Refining a minibinder against a DUF2796 domain-containing protein

The target is a DUF2796 domain-containing protein from Methylibium.
Target sequence: MMTKRSVRRTAGVCLALGTALAHAHGTAHQHGVAKLDVAVESNRVTFELDTPLDNLIGIERAPRNDAERKRADAAVATLRDAAKLFGFDPAAQCRQQDVELTAPVLGLGAAAAPSEQGEHADLEGRFVFACADTARASQVDIGLFKAFPKLQQLDVQVAGPHGQSRQTLKRPANKLTLAK
Starting binder sequence, 72 residues: MELVQQYTDDEGYRYRLYHDAATDTYRLDVFAPGSDDDEPELVLRVQGRPGIGIPMTFLRLIRRAEAELAAQ
Everything below is computed, not measured: each variant's effect on binding was judged from a predicted structure of the complex and from how favorable its interface looked.

The first variant carried M56I, in the binder's first helix, with the starting design as the reference. Tried against it, M56I made predicted binding drop sharply. M56 had rested against D37, A39, T46 and E48 of the target. I56 still touched A39, T46 and E48 but lost D37, and nearby L59 of the binder lost its contact with the target's V38. Isoleucine is just as greasy as methionine but shorter in reach and stiffer, so a poorer fit to this surface is a likely reason. The starting design remained the reference.

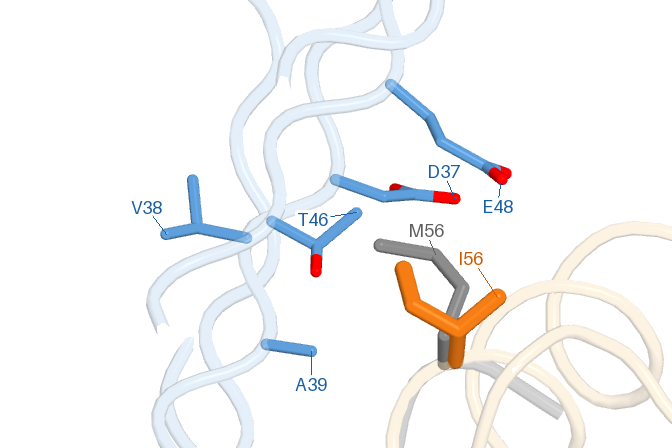
M56I in close-up, with the old side chain gray, the new one orange and target residues D37, V38, A39, T46 and E48 blue. Only one of the repeated predictions is pictured each time, with dashes for its possible hydrogen bonds; only those that persist from model to model count as bonds in the text.

Next came D38G, in a binder loop. Compared with the reference, it produced tighter predicted binding. Neither D38 nor G38 had a steady contact with the target, so nothing at the edited position accounts for the gain. The binder did settle slightly differently, and D9, on its first strand, now formed a salt bridge with the target's R166. That bridge may have helped, but this variant alone cannot show it. D38G was carried forward, and the variant containing it became the reference.

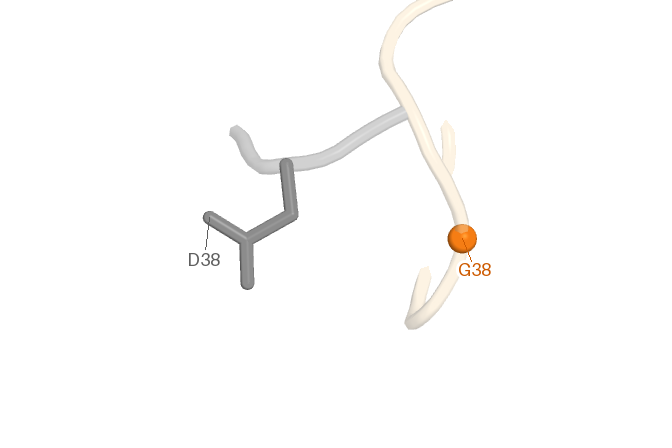
D38G in close-up, with the old binder laid onto the new pose and no target residue near enough to be drawn.

D9 itself was then edited, to give D9E. The model suggests this edit probably leaves recognition of the target intact. In the reference, D9 made salt bridges with both K4 and R166 of the target. E9 kept the one with R166 and lost the one with K4, while M56 of the binder lost a contact with V38. Both side chains are acidic, and glutamate is only slightly longer, so keeping the charge opposite R166 may be why little changed. The reference stayed as it was.

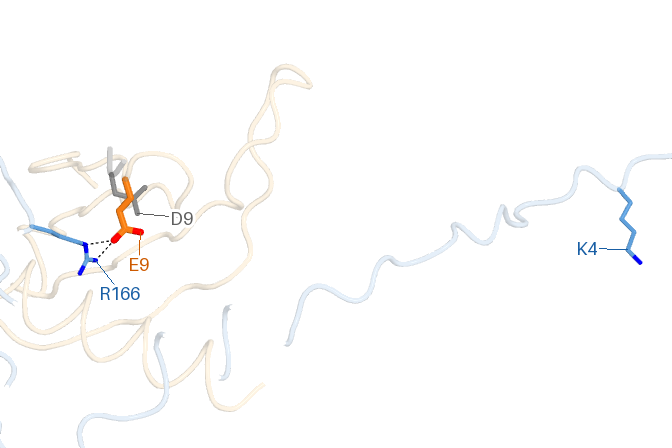
D9E in close-up, with target residues K4 and R166.

Y7N changed another residue on the binder's first strand. Tried there, it left predicted binding about steady. Y7 had lain against the target's Q164. N7 still touched Q164 and added hydrogen bonds from its side chain, both to the side chain of Q164 and to its backbone. Elsewhere the changes went both ways: Q5, L59 and I62 of the binder gained contacts, with G160, V158 and Q164 respectively, while D9 lost its salt bridge with R166 and M56 its contact with V38. Q164 is polar, so asparagine's hydrogen bonds may have made up for the lost aromatic surface. The edit was not kept.

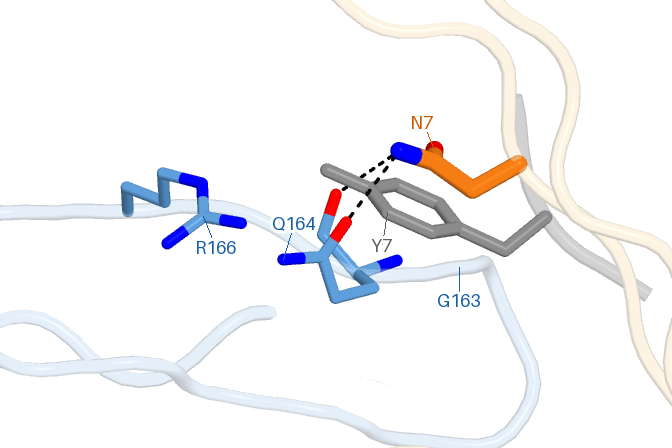
Y7N in close-up, with target residues G163, Q164 and R166.

The following variant combined four edits: Y13R on the second strand, A32S in a loop, and M56Q and R63M in the first helix. Compared with the reference, the set produced much looser predicted binding, and the binder took up a different pose. R13 exchanged a contact with the target's K4 for a salt bridge with E41, though it also sat near the like-charged R44. Position 32 had no steady contact before or after. Q56 gave up the side-chain contacts of M56 with D37, V38, A39, T46 and E48, leaving only a hydrogen bond from its own backbone to D37. M63 lost everything R63 had made: contacts with K35, D37 and Q157, a salt bridge with D37, and a hydrogen bond to the backbone of D155. Losing an arginine that faces an acidic residue is a plausible part of the harm, but the four edits were never separated. None was carried forward.

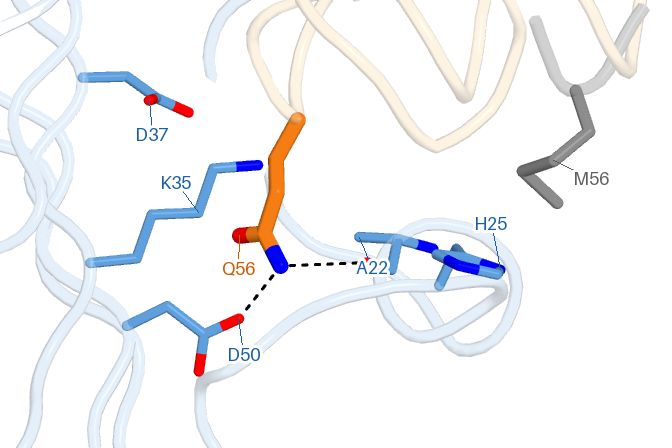
M56Q in close-up, with the old binder laid onto the new pose and target residues A22, H25, K35, D37 and D50.

Q5R was made near the start of the binder's first strand. By prediction, it probably enhances recognition of the target. Q5 had no steady contact in the reference. R5 formed hydrogen bonds through its side chain to the backbones of G160 and G163 and to the side chain of Q164. Arginine is longer than glutamine and can form several hydrogen bonds at once, which suits a polar stretch like this one. The edit was carried forward, and the variant with R5 became the reference.

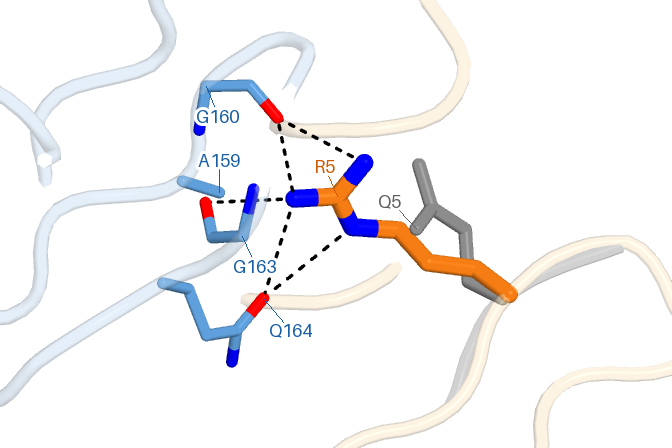
Q5R in close-up, with the old binder laid onto the new pose and target residues A159, G160, G163 and Q164.

The same position was tested again with R5S. Tried against the new reference, it made predicted binding drop. S5 had no steady contact, so the hydrogen bonds to G160, G163 and Q164 were all gone. New contacts appeared elsewhere, from Y7 to R166, P55 to A159 and L59 to V38, but they did not make up for the loss. Serine is polar but short, and probably cannot reach what arginine reached. R5 stayed in the reference.

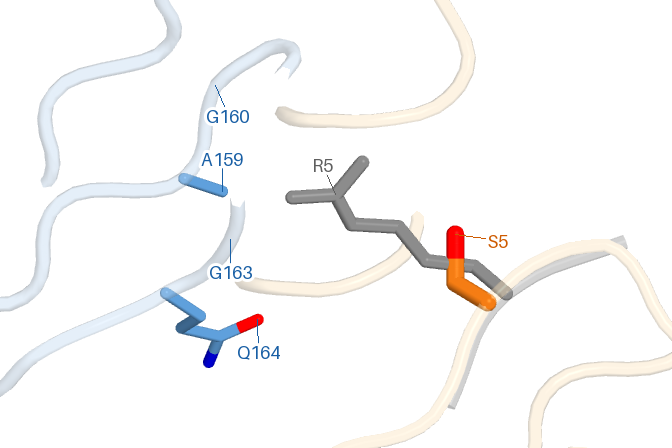
R5S in close-up, with target residues A159, G160, G163 and Q164.

Another set of four followed: Y7L and Y13D on the first and second strands, E39N in a loop, and L59S in the first helix. Compared with the reference, it produced much looser predicted binding. L7 lost the contact with Q164, and D13 lost the one with K4. Position 39 touched nothing steadily in either version. S59 kept a contact with D37 and gained hydrogen bonds to Q157, from its backbone, and to Q164, but it no longer lay against A159. R5 lost two of its hydrogen bonds and gained one to the backbone of P161, and D9 lost its salt bridge with R166. Trading leucine for small, polar serine removes greasy surface, a likely contributor, though the set does not isolate it. The reference was unchanged.

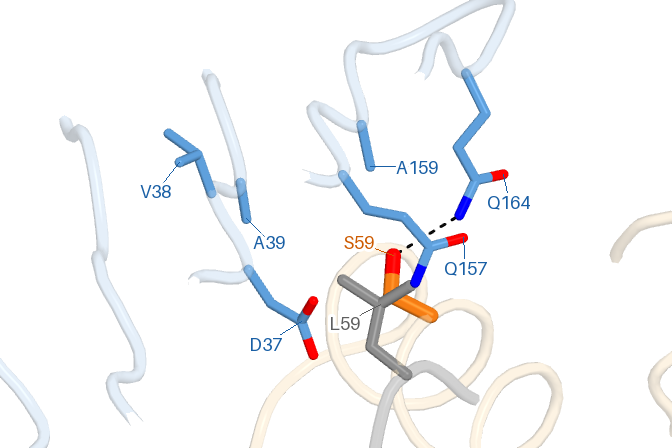
L59S in close-up, with target residues D37, V38, A39, Q157, A159 and Q164.

L69S sits near the far end of the binder's helix. The model's verdict is that it probably impairs recognition of the target, and severely. This is hard to read from position 69 itself, where L69 had only grazed the target's T3 and S69 touched nothing steadily. The losses lay elsewhere: R5's hydrogen bond to Q164, D9's salt bridge with R166, and I52's contact with R44. L69 may matter more to the binder's own packing than to the interface, but the contacts do not settle that. The edit was dropped.

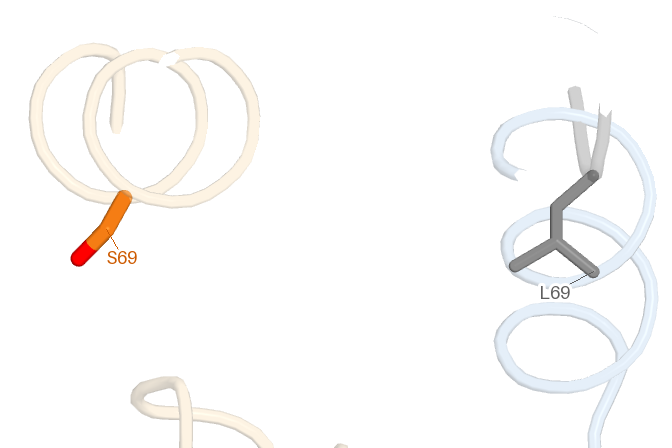
L69S in close-up, with the old binder laid onto the new pose and no target residue near enough to be drawn.

D9Q returned to the first strand. Tried against the reference, it left predicted binding about steady. D9 had made salt bridges with K4 and R166, whereas Q9 only grazed R166. Glutamine carries no charge, so both bridges were lost, and R63 of the binder now sat near the like-charged R166. Since so little changed overall, the salt bridges at position 9 seem to contribute little in this setting, which also weakens them as an explanation for the D38G result. D9 was retained.

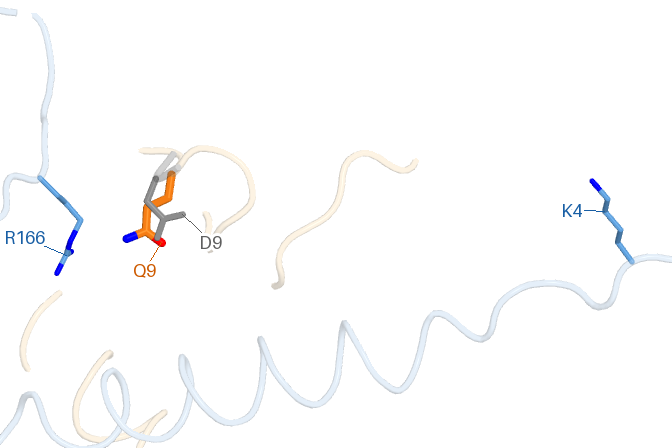
D9Q in close-up, with target residues K4 and R166.

L59V made a small change in the middle of the helix. Compared with the reference, it produced much looser predicted binding. L59 had rested against D37, Q157 and A159 of the target. V59 kept D37 and Q157 but lost A159. R63 gained a salt bridge with D155 yet came close to the like-charged K35, R5 lost its hydrogen bonds to G163 and Q164, and D9 lost its bridge with R166. Valine is shorter than leucine, so it probably fills the space beside A159 less well. L59 stayed.

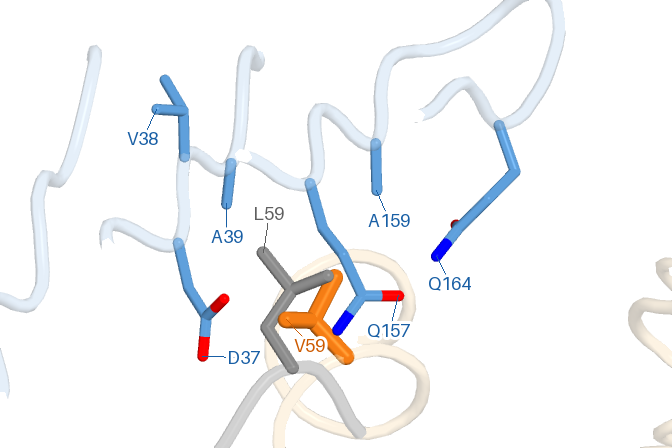
L59V in close-up, with target residues D37, V38, A39, Q157, A159 and Q164.

R60P was placed one residue further along the same helix. The prediction is that it probably impairs recognition of the target, to a large degree. R60 had formed a salt bridge with the target's E48, although it also sat near the like-charged R126. With P60, the model could not settle on a trustworthy placement, so there are no new contacts to interpret. Proline lacks the charge and usually disrupts the middle of a helix; either could be to blame. The reference kept R60.

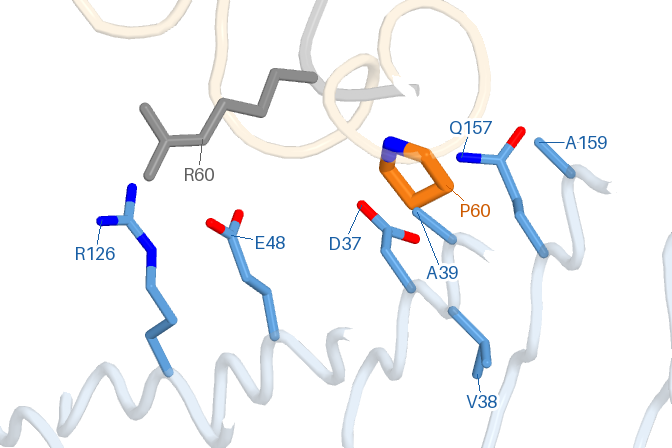
R60P in close-up, with the variant laid onto the earlier design's pose and target residues D37, V38, A39, E48, R126, Q157 and A159.

The next variant carried D29E on the third strand, E41K and R45D on the fourth, and P55L at the start of the helix. Tried together, they made predicted binding rise. Positions 29, 41 and 45 had no steady target contact before or after. P55 had touched A39 and E41 of the target; L55 lay instead against A159 and G160. The backbones of G51 and L59 gained hydrogen bonds, to R126 and Q157. Against that, D9 lost its salt bridge with R166, I52 lost contacts with R44 and T46, and R63 came near the like-charged R166. Leucine's greasy side chain suits A159, but P55L was not tested alone, so the gain belongs to the set. All four edits were carried forward in a new reference.

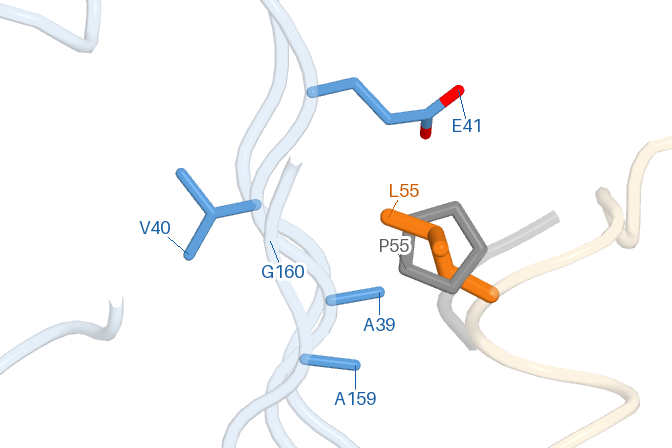
P55L in close-up, with the old binder laid onto the new pose and target residues A39, V40, E41, A159 and G160.

I62Q changed a helix residue at the edge of the contact area. Compared with the reference, it produced looser predicted binding. I62 had only grazed Q157 and Q164, while Q62 made hydrogen bonds to both. However, L59 lost its backbone hydrogen bond to Q157, and R63 moved near the like-charged K35. Q62 may have competed for Q157, so its new bonds brought no net benefit. The edit was not kept.

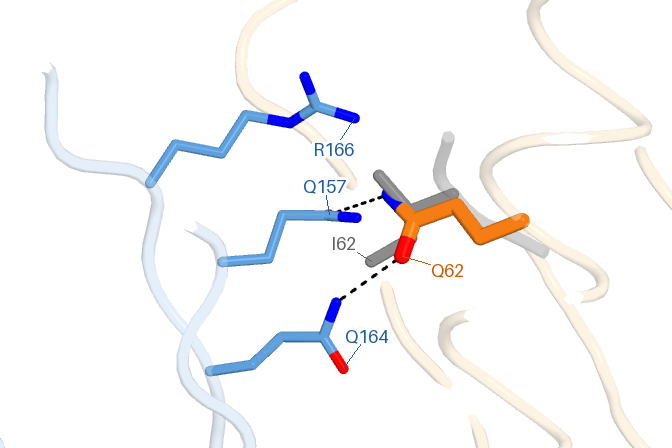
I62Q in close-up, with target residues Q157, Q164 and R166.

M56H returned to the position of the first variant. According to the model, it probably impairs recognition of the target. M56 had covered D37, A39, T46 and E48. H56 formed a hydrogen bond to E48 and lay against E48 and R126, but lost D37, A39 and T46; a new contact between L59 and A39 did not compensate. Histidine is more polar than methionine, and probably suits the surface around A39 less well. M56 stayed.

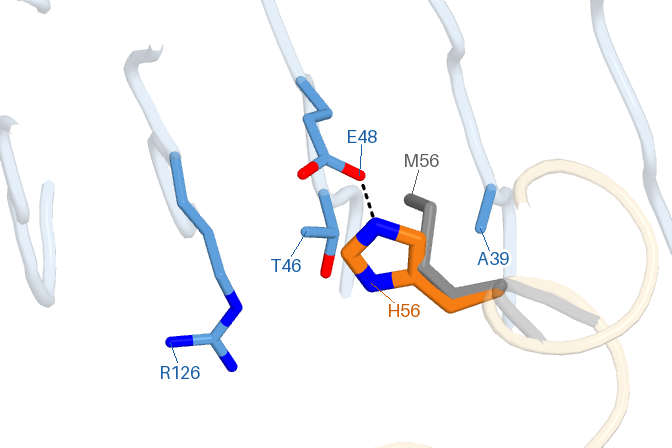
M56H in close-up, with the old binder laid onto the new pose and target residues A39, T46, E48 and R126.

L59W put the largest side chain at position 59. Tried against the reference, it made predicted binding drop sharply. L59 had rested against D37, Q157 and A159, with a backbone hydrogen bond to Q157. With W59, the model gave no reliable placement, so no contacts can be compared. Tryptophan is much bulkier than leucine and may simply not fit. The reference was unchanged.

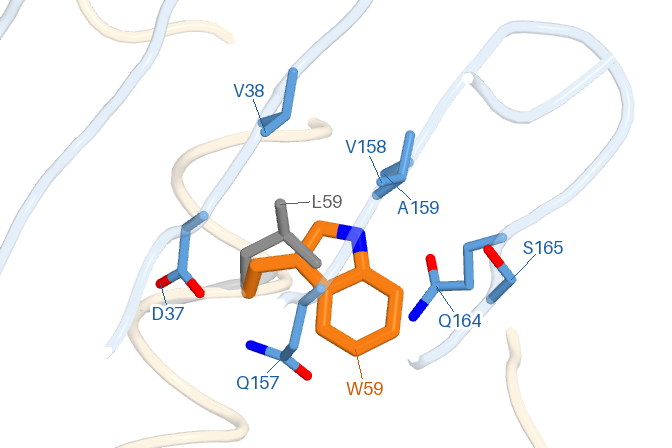
L59W in close-up, with the variant laid onto the earlier design's pose and target residues D37, V38, Q157, V158, A159, Q164 and S165.

L59F tried a smaller aromatic at the same place. Compared with the reference, it produced looser predicted binding. F59 touched more of the target than L59 had, reaching D37, Q157, V158, A159 and Q164, and E11 of the binder gained a contact with H25. Yet L59's backbone hydrogen bond to Q157 disappeared, as did R5's to the backbone of G160. The ring is probably too large to sit here without disturbing its neighbors. L59 remained.

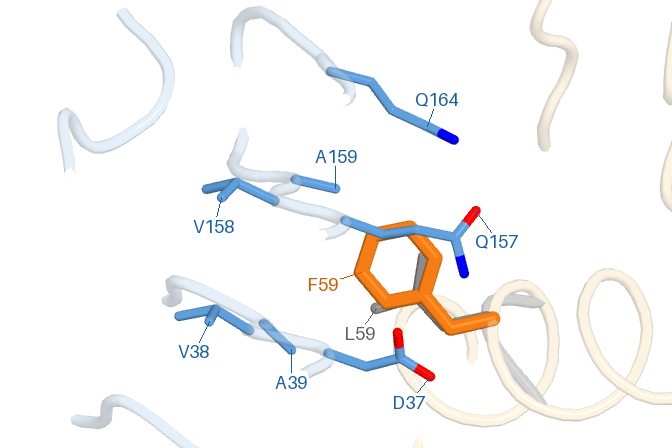
L59F in close-up, with the old binder laid onto the new pose and target residues D37, V38, A39, Q157, V158, A159 and Q164.

The best design overall is therefore the variant that brought in D29E, E41K, R45D and P55L, on top of D38G and Q5R. Its predicted binding is far better than that of the starting design.
Best binder sequence: MELVRQYTDDEGYRYRLYHDAATDTYRLEVFAPGSDDGEPKLVLDVQGRPGIGILMTFLRLIRRAEAELAAQ

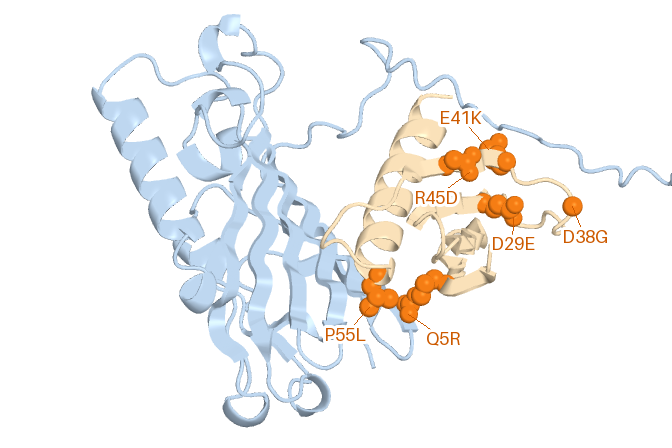
The whole complex of the best design, with the target pale blue, the binder pale orange and the side chains that differ from the start shown as orange spheres.

What this target wants, as far as the predictions go, is a helix that places greasy side chains among charged ones. Position 59 favors leucine beside D37, Q157 and A159: valine, phenylalanine and tryptophan all did worse alone, and serine did worse within a set. Position 56 favors methionine against D37, A39, T46 and E48, since isoleucine and histidine each lost ground, as did a set containing glutamine. Leucine at 55 is compatible with A159 and G160, though its own share of the gain is unknown.

Around this core, the predictions favor arginine at 5, where it can reach G160 and Q164; serine there was worse. Arginine at 63 faces the target's D37 and arginine at 60 faces E48, which makes sense by charge, but R63 was replaced only within a set and R60 only by proline. E66, paired with R166, was never varied. Positions 7 and 9 are more forgiving: asparagine was tolerated at 7, and glutamate or glutamine at 9.

The predictions advise against proline at 60, against resizing L59 in either direction, and against assuming that an added hydrogen bond must help, as I62Q shows. They also advise care away from the interface: L69S was costly and D38G helpful, though neither position held a firm contact with the target.